Side-chain replacements in a minibinder against a Bacillales hydrolase-domain protein

The target is an acyl-CoA thioester hydrolase/BAAT C-terminal domain-containing protein from Bacillales, possibly one domain of it. Its site combines leucine-rich and aromatic surfaces with several polar groups.

Target sequence: MNGVSENSSKLGNIWTQDADFVINQLDQLNRDAFEGKLDMDNIGMMGHSFGGATAFNTAYSNPGIKAGINMDGSLYNVNGKQAISKPFLFMESSSFMNIKNKALSGKISDEEIKNSGLTKEEFNKMIEERKKEYKIIDQASMVYIEGTEHYNFTDLQLYSKLLKQLGMTGDIDGERSADIVNRYVLDFFNKHLKETGGDLISKPNPSYPEVKFPKE

Starting binder, 93 residues: SKKLKPLIKKYLKEFFKKLAAAAKENNGDVDEEEIKLVIEIFLDQLFFNLLVNYGVDTEEVEKLIKKYKKFFKENIKDIIKNPEEFIDEVFIR

This is the structural model for those sequences.
Amino acid sequence: MNGVSENSSKLGNIWTQDADFVINQLDQLNRDAFEGKLDMDNIGMMGHSFGGATAFNTAYSNPGIKAGINMDGSLYNVNGKQAISKPFLFMESSSFMNIKNKALSGKISDEEIKNSGLTKEEFNKMIEERKKEYKIIDQASMVYIEGTEHYNFTDLQLYSKLLKQLGMTGDIDGERSADIVNRYVLDFFNKHLKETGGDLISKPNPSYPEVKFPKE
Amino acid sequence: SKKLKPLIKKYLKEFFKKLAAAAKENNGDVDEEEIKLVIEIFLDQLFFNLLVNYGVDTEEVEKLIKKYKKFFKENIKDIIKNPEEFIDEVFIR
């Protein structure tokens, strides 16, 4: 019970240490193997799910990372953290956005609590920890993609029709979803790493009506 | 802790019921490797959620997920045929 935040923090620390190791080795690899061709001042990081949470924490603490993207992931190790000062984008599924908003507004039903298998006290304690994470996400740049679920942020959506039938990918067409994700990821990194583009991530676009900007 | 087994049983029944229905809807056109992939994804997601949302011990999660992945992938045909009865049989204790 009291270990929910502690468990995710322990796993997250290992992932962050691994990411930091790779990032810290890039300077030497650039000199040795890449002949200085990597742009060490413009490194971005992104991930899906727990990997997205790792991208956030690594970008937050590692000065070698200029910008990042979290695709449909929560966060960990958020105690004492504030809004990230670097460019960072959260891309959310419809389900993630809905659950987050219910938690933040206090509108989780008694039936949802019952279905969790937790007592009301246990559930409320878990949710208060999750709300710390959700508040940080809501303070950052974010979009959500209507019709998506967790696995629309992976190439599995292009392969398995079972994922859609099981609700693990959403109603959006998988090739459409993949195209949207790729375009918005590229647009974000172009803007913040190359100082080009940025039109897609800055405001709604009639060509991509599925992409919503909850803060605007 | 002692709520864990009923919760796991509930989620496994719901998932495998849906999986069996989806397999029948496709007239058996979904091959066994796709079914194994989907089972692995679901079990990874289920046990990760138990770890991070329900405070289940990391060592216990690793033990359970390894056991369940092997078992369910080896019994796909029986699961698809009668998912609710299969899960009930597994959880007789």
């Amino acid at each position: 019970m009291n270990g929910v935040s502690e468990n995710s923090s322990k796993l997250g620390n290992i992932w962050t240490q691994d990411a930091d190791f790779v990032i810290n080795q890039l300077d030497q690899l650039n000199r040795d193997a890449f002949e200085g061709k990597l742009d060490m001042d413009n490194i971005g990081m992104m991930g899906h799910s727990f990997g997205g949470a790792t991208a956030f924490n690594t970008a937050y603490s590692n000065p070698g990372i200029k910008a990042g993207i979290n695709m449909d992931g929560s966060l960990y190790n958020v105690n004492g953290k504030q809004a990230i000062s670097k460019p960072f984008l959260f891309m959310e599924s419809s389900s993630f956005m809905n659950i987050k908003n219910k938690a933040l507004s206090g509108k989780i039903s008694d039936e949802e609590i019952k279905n969790s298998g937790l007592t009301k006290e246990e559930f409320n304690k878990m949710i208060e920890e999750r709300k710390k994470e959700y508040k940080i996400i809501d303070q950052a740049s974010m979009v959500y993609i209507e019709g998506t679920e967790h696995y629309n942020f992976t190439d599995l959506q292009l392969y398995s029709k079972l994922l859609k039938q099981l609700g693990m990918t959403g109603d959006i067409d998988g090739e459409r979803s993949a195209d949207i994700v790729n375009r918005y990821v590229l647009d974000f990194f172009n803007k913040h790493l190359k100082e080009t583009g940025g039109d897609l991530i800055s405001k709604p676009n009639p060509s991509y009506p599925e992409v919503k900007f909850p803060k605007e | 802790s002692k709520k864990l087994k009923p919760l796991i049983k509930k989620y496994l029944k719901e998932f495998f019921k849906k999986l069996a229905a989806a397999a029948k809807e496709n007239n058996g056109d979904v091959d066994e490797e796709e079914i194994k992939l989907v089972i692995e994804i679901f079990l990874d997601q289920l046990f990760f959620n138990l770890l991070v949302n329900y405070g289940v011990d990391t060592e216990e999660v690793e033990k359970l997920i390894k056991k369940y992945k092997k078992f369910f992938k080896e019994n796909i045909k029986d699961i698809i045929k009668n998912p609710e009865e299969f899960i009930d049989e597994v959880f007789i204790r």

The binder's first helix lies against target Q165 and L166. Its second runs from target L162, past Y151 and F50, to R130. All structures here are computed predictions, and all outcomes are calculated from their interfaces rather than measured. Each variant is built on the best design so far, called the working design, and compared with it.

The first variant is V38→A + I41→L, in the second helix. Binder V38 rests on target L162, and I41 on target Y151, L156 and M168. Predicted target engagement improves, and both replacements enter the working design. A38 only grazes the target, while L41 keeps Y151 and L156, reaches target L163 and hydrogen-bonds to Y151 through its backbone. The helix may settle better against this hydrophobic surface, though neither replacement can be credited alone.

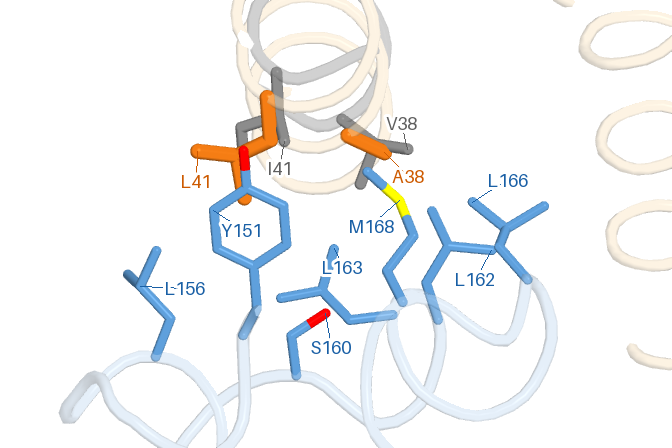
V38→A + I41→L near target Y151, L156, L162 and L163, with old side chains gray, new ones orange and target residues blue. Throughout, dashed lines are the polar contacts of just the one model drawn; the text goes by what most predictions agree on, which may be fewer bonds.

L19→S + A22→S alters the first helix, where binder L19 touches target L162 and L166, and A22 touches target Q165. The predicted outcome is a large loss of affinity. S22 still meets Q165, but S19 retains only a faint contact with L166. The likely cost is leaving two target leucines without a nonpolar partner, although the replacements are not tested separately.

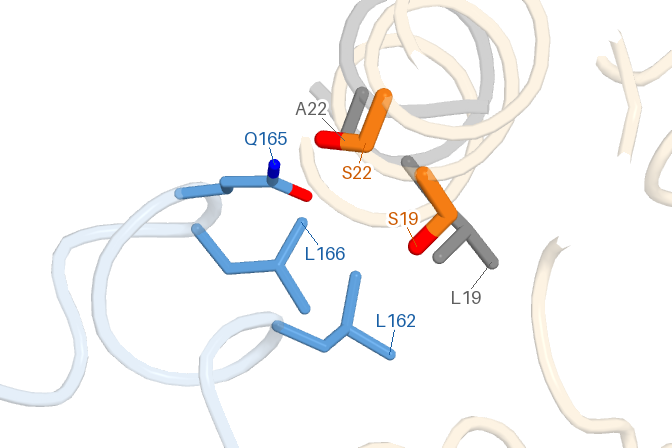
L19→S + A22→S beside target L162, Q165 and L166.

In L7→H + N53→I, the binder's first-helix L7 skims target N115 to G117, while its second-helix N53 touches target M126 and hydrogen-bonds to R130. The variant is predicted to bind worse than the working design. H7 meets G117 and I53 keeps M126, but isoleucine's side chain cannot hydrogen-bond to arginine. That may contribute, as may the loss of binder L41's bond to target Y151.

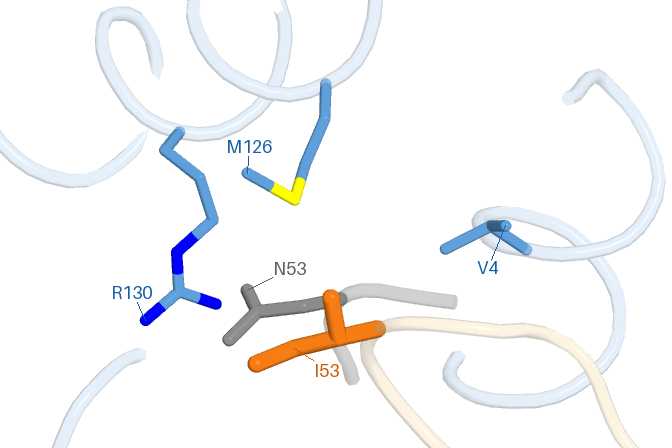
N53→I with target V4, M126 and R130.

L7→F changes only that loosely engaged binder leucine near target S116. Modelled engagement is comparable to the working design's, so leucine stays. F7 lies against S116, but a large ring probably gains little from so small and polar a partner.

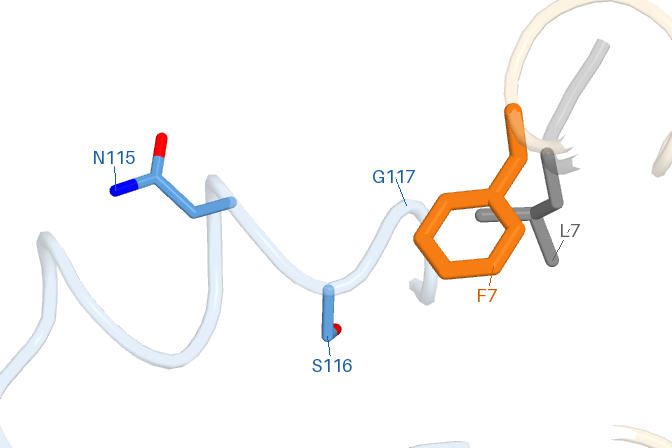
L7→F next to target N115, S116 and G117.

Q45→S + L51→Y replaces two second-helix residues: Q45, which contacts target H150, and L51, which contacts target N7 and L11. The prediction is a loss of affinity. Y51 keeps both partners and hydrogen-bonds to the backbone of N7, but the short S45 has no steady contact, and binder L41 loses its bond to target Y151. A new hydrogen bond apparently need not repay losses elsewhere.

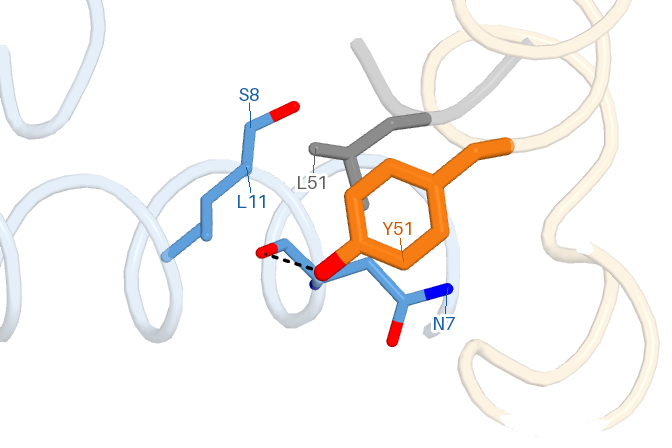
L51→Y near target N7, S8 and L11.

In E25→K + N53→W, binder E25 starts in light contact with target Q165, and N53 with its hydrogen bond to target R130. This variant is expected to bind about as well as the working design and is not kept. K25 has no steady partner, while W53 spreads over target I99, M126 and R130. Its broad ring may make up for the missing bond.

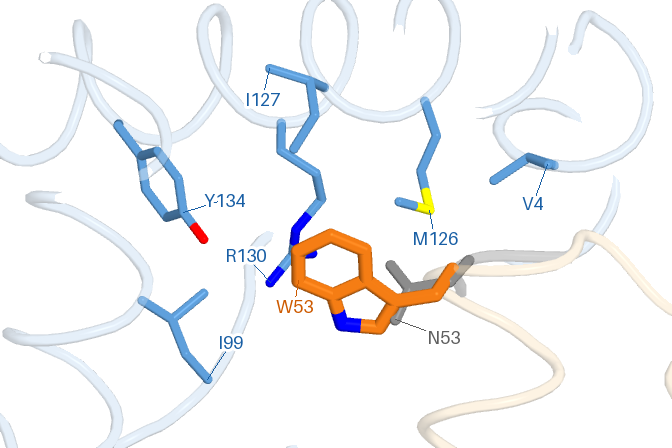
N53→W among target I99, M126, I127, R130 and Y134.

N53→D replaces the same asparagine, next to target M126 and R130, with an acid of similar shape. Computed engagement improves, and D53 joins the working design. It keeps M126 and turns the hydrogen bond with R130 into a salt bridge. With no other replacement involved, pairing a negative charge with the arginine is the likely reason.

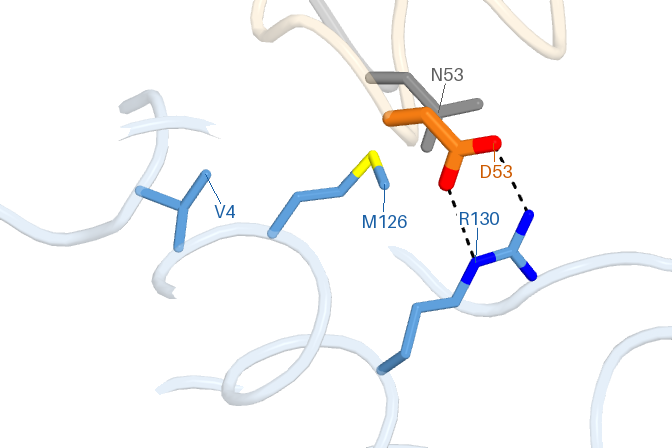
N53→D with target V4, M126 and R130.

F48→Y + N82→D involves binder F48, set among target S49, F50, G73, S74 and Y76, and binder N82, a loop residue with no lasting contact. Essentially no change in affinity is predicted, and neither replacement is kept. Y48 hydrogen-bonds to the backbone of S74 but gives up G73 and Y76, plausibly an even trade. D82 remains unengaged.

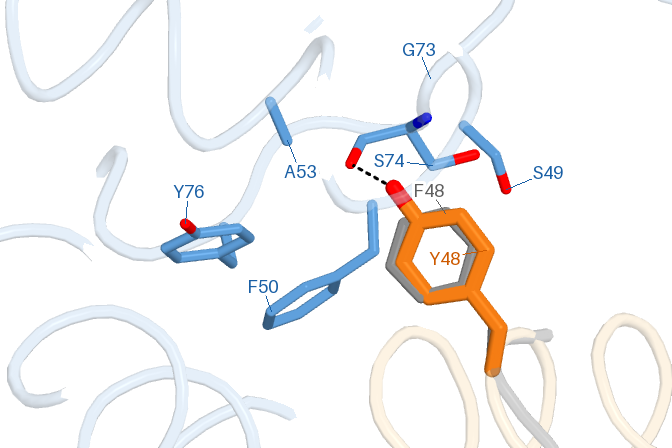
F48→Y among target S49, F50, G73, S74 and Y76.

L7→F + L51→F enlarges two binder leucines, the first brushing target N115 and S116, the second resting on target L11. The result is a worse predicted binder than the working design. F7 meets target S116 and G117, and F51 adds target S8 and F50, but binder L37 loses target L156 and binder F48 loses target S74. Since L7→F alone is neutral in the earlier design, suspicion falls on F51, whose bulk may shift the helix.

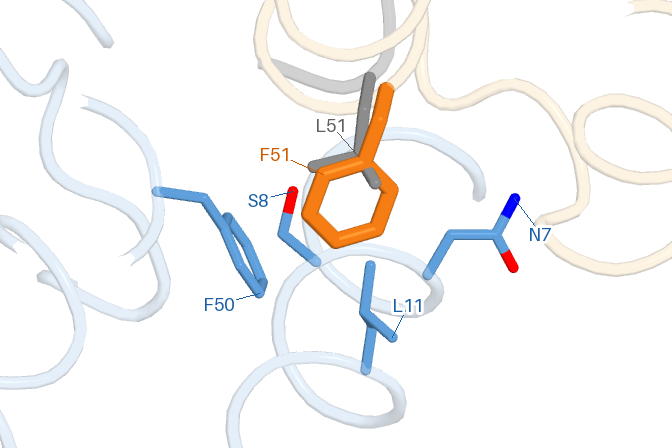
L51→F near target N7, S8, L11 and F50.

L7→A shortens the binder leucine at the edge of target N115 and S116. Predicted engagement is reduced. A7 skims the same residues, so the local contacts do not explain the result. Farther along the helix, binder E25 loses a hydrogen bond it makes to target Q165 in the working design.

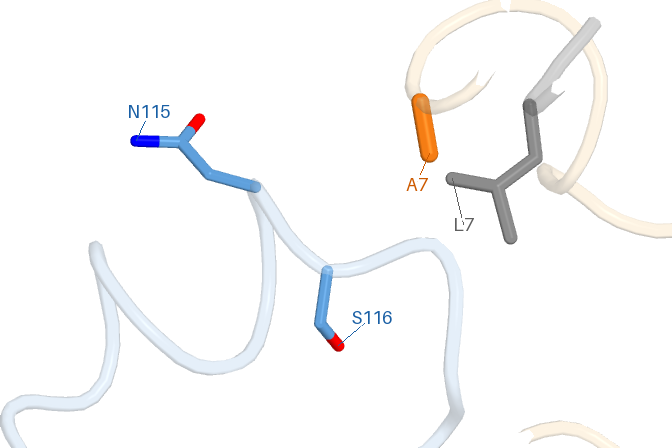
L7→A beside target N115 and S116.

In N26→S + A38→Q, binder N26 hydrogen-bonds to target Q165, and A38 sits lightly by target L162, L163, L166 and M168. The predicted outcome is a large loss of affinity. S26 no longer holds Q165. Q38 bonds to target S160 and presses on L162 and L166, while binder L19 loses L166 and binder L41 loses L163. A long polar side chain may disrupt this leucine cluster, and the lost Q165 bond may also matter.

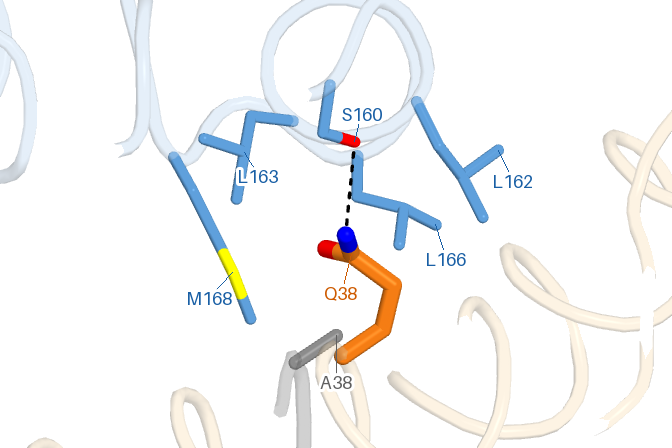
A38→Q among target S160, L162, L163, L166 and M168.

D53→S replaces the binder aspartate that touches target M126 and pairs with R130. The variant is modelled as a worse binder than the working design. S53 makes only glancing contacts, and binder Y54 loses its bond to the backbone of target S116. This supports the inference that the salt bridge is useful.

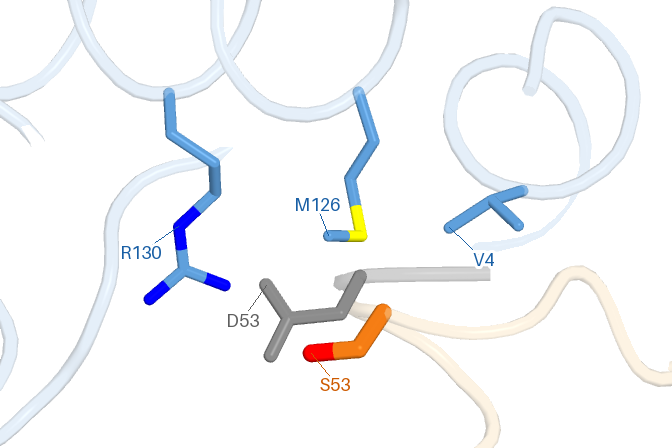
D53→S with target V4, M126 and R130.

A22→L + L51→F changes the binder alanine against target Q165 and the leucine against target L11. Computed engagement falls. L22 adds target L162 and L166, and F51 keeps L11, but binder F48 loses target S49 and S74, and the bond from binder E25 to Q165 disappears. A ring at position 51 may again unsettle F48, though L22 could share the blame.

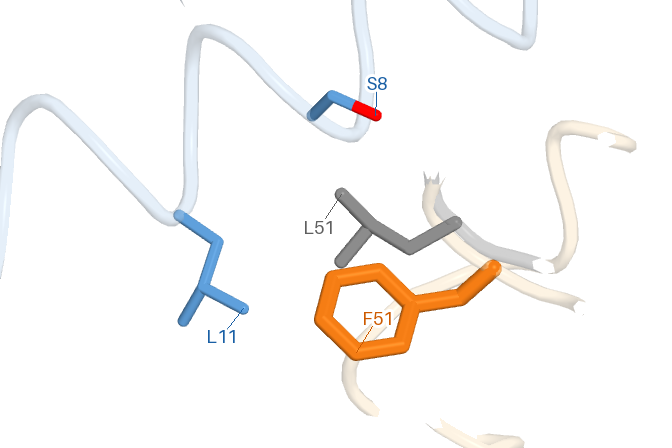
L51→F beside target S8 and L11.

E34→I + Y54→T alters both ends of the second helix. Binder E34 hydrogen-bonds to target S160 and the backbone of K161 and L162, while Y54 bonds to the backbone of target S116 and leans on L118. A large loss of affinity is predicted. I34 still touches S160 and L162 but makes none of those bonds, and T54 merely brushes target V4. Two anchors are probably lost at once, in unknown proportion.

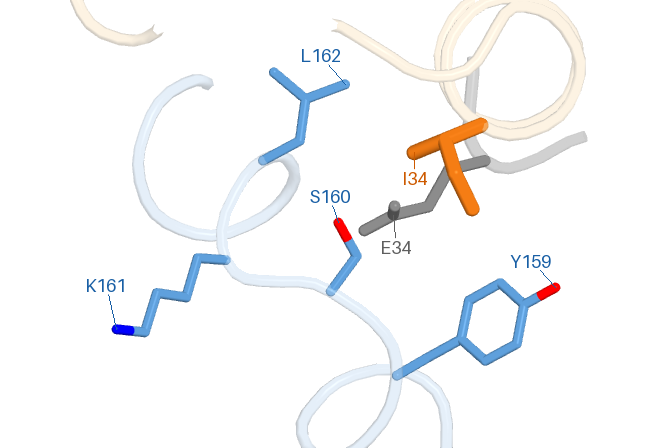
E34→I near target Y159, S160, K161 and L162.

V56→I lengthens a binder loop residue that just reaches target N7. The variant is expected to bind about as well as the working design, so valine stays. I56 is equally marginal, probably too far out for an extra carbon to matter.

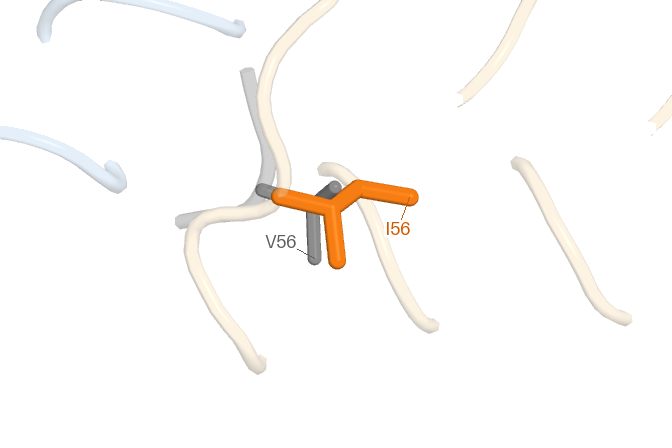
V56→I, with no target residue close enough to be drawn.

L7→F + L41→M changes binder L7, on the fringe of target N115 and S116, and L41, seated on target Y151, L156 and L163. Predicted engagement is reduced. F7 meets target S116 and G117, and M41 keeps all of leucine's partners, while binder F48 loses target S74. The contacts explain little, though flexible methionine may fit less snugly than leucine.

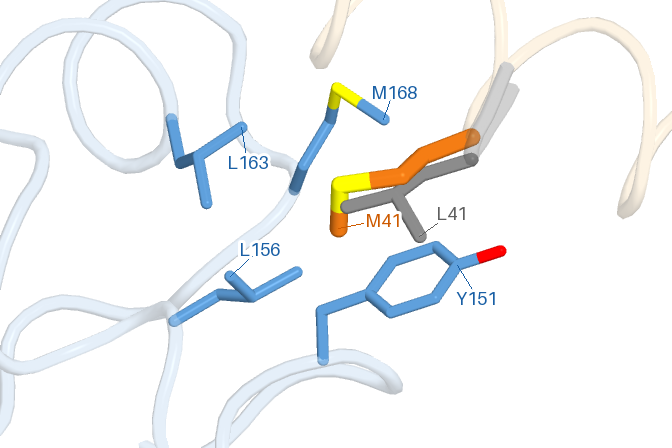
L41→M among target Y151, L156, L163 and M168.

In A22→V + E40→D, binder A22 touches target Q165, and E40 has no stable target partner. The prediction is essentially no change in affinity, and the working design stands. D40 stays unengaged, while V22 adds target L162 and L166. Those gains may be offset by binder E25 losing its bond to Q165.

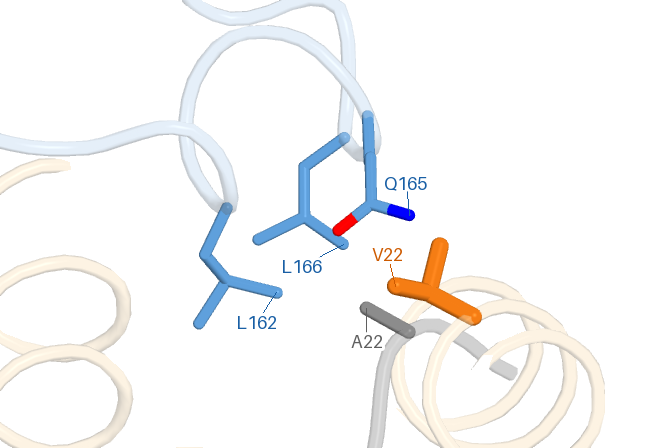
A22→V beside target L162, Q165 and L166.

The best design overall carries V38→A + I41→L + N53→D. It is predicted to bind far better than the start, and its interface is modelled with confidence.

Final sequence: SKKLKPLIKKYLKEFFKKLAAAAKENNGDVDEEEIKLAIELFLDQLFFNLLVDYGVDTEEVEKLIKKYKKFFKENIKDIIKNPEEFIDEVFIR

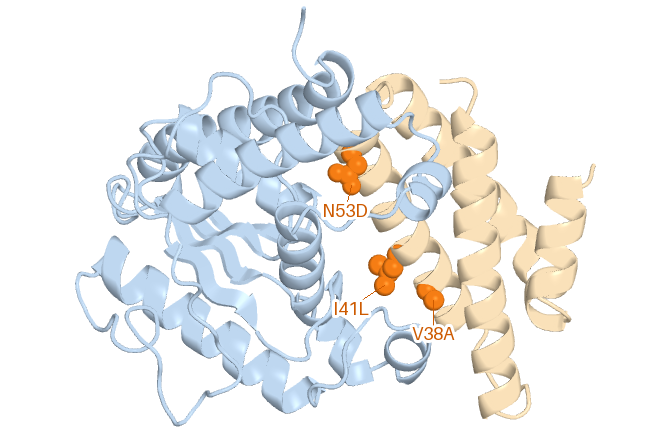
The final complex, with the target pale blue, the binder pale orange and the side chains from V38→A + I41→L + N53→D as orange spheres.

Against this target, the predictions favor a hydrophobic core flanked by polar anchors. In the core, they favor leucine at binder position 19 against target L162 and L166, and a small alanine at 38 together with leucine at 41, which meets target Y151, L156 and L163. Binder position 48 holds an aromatic ring by target F50, and 51 a leucine by target L11. Among the anchors, the clearest preference is aspartate at binder position 53, facing target R130. Paired replacements also suggest keeping binder E34 for target S160 and the adjoining backbone, N26 for target Q165, and Y54 for target S116 and L118.

The predictions argue against polar side chains at binder positions 19 and 38, rings at 51 and methionine at 41, each seen only alongside another replacement, and against alanine at 7. Added contacts tend to bring no predicted gain when established ones are lost in exchange.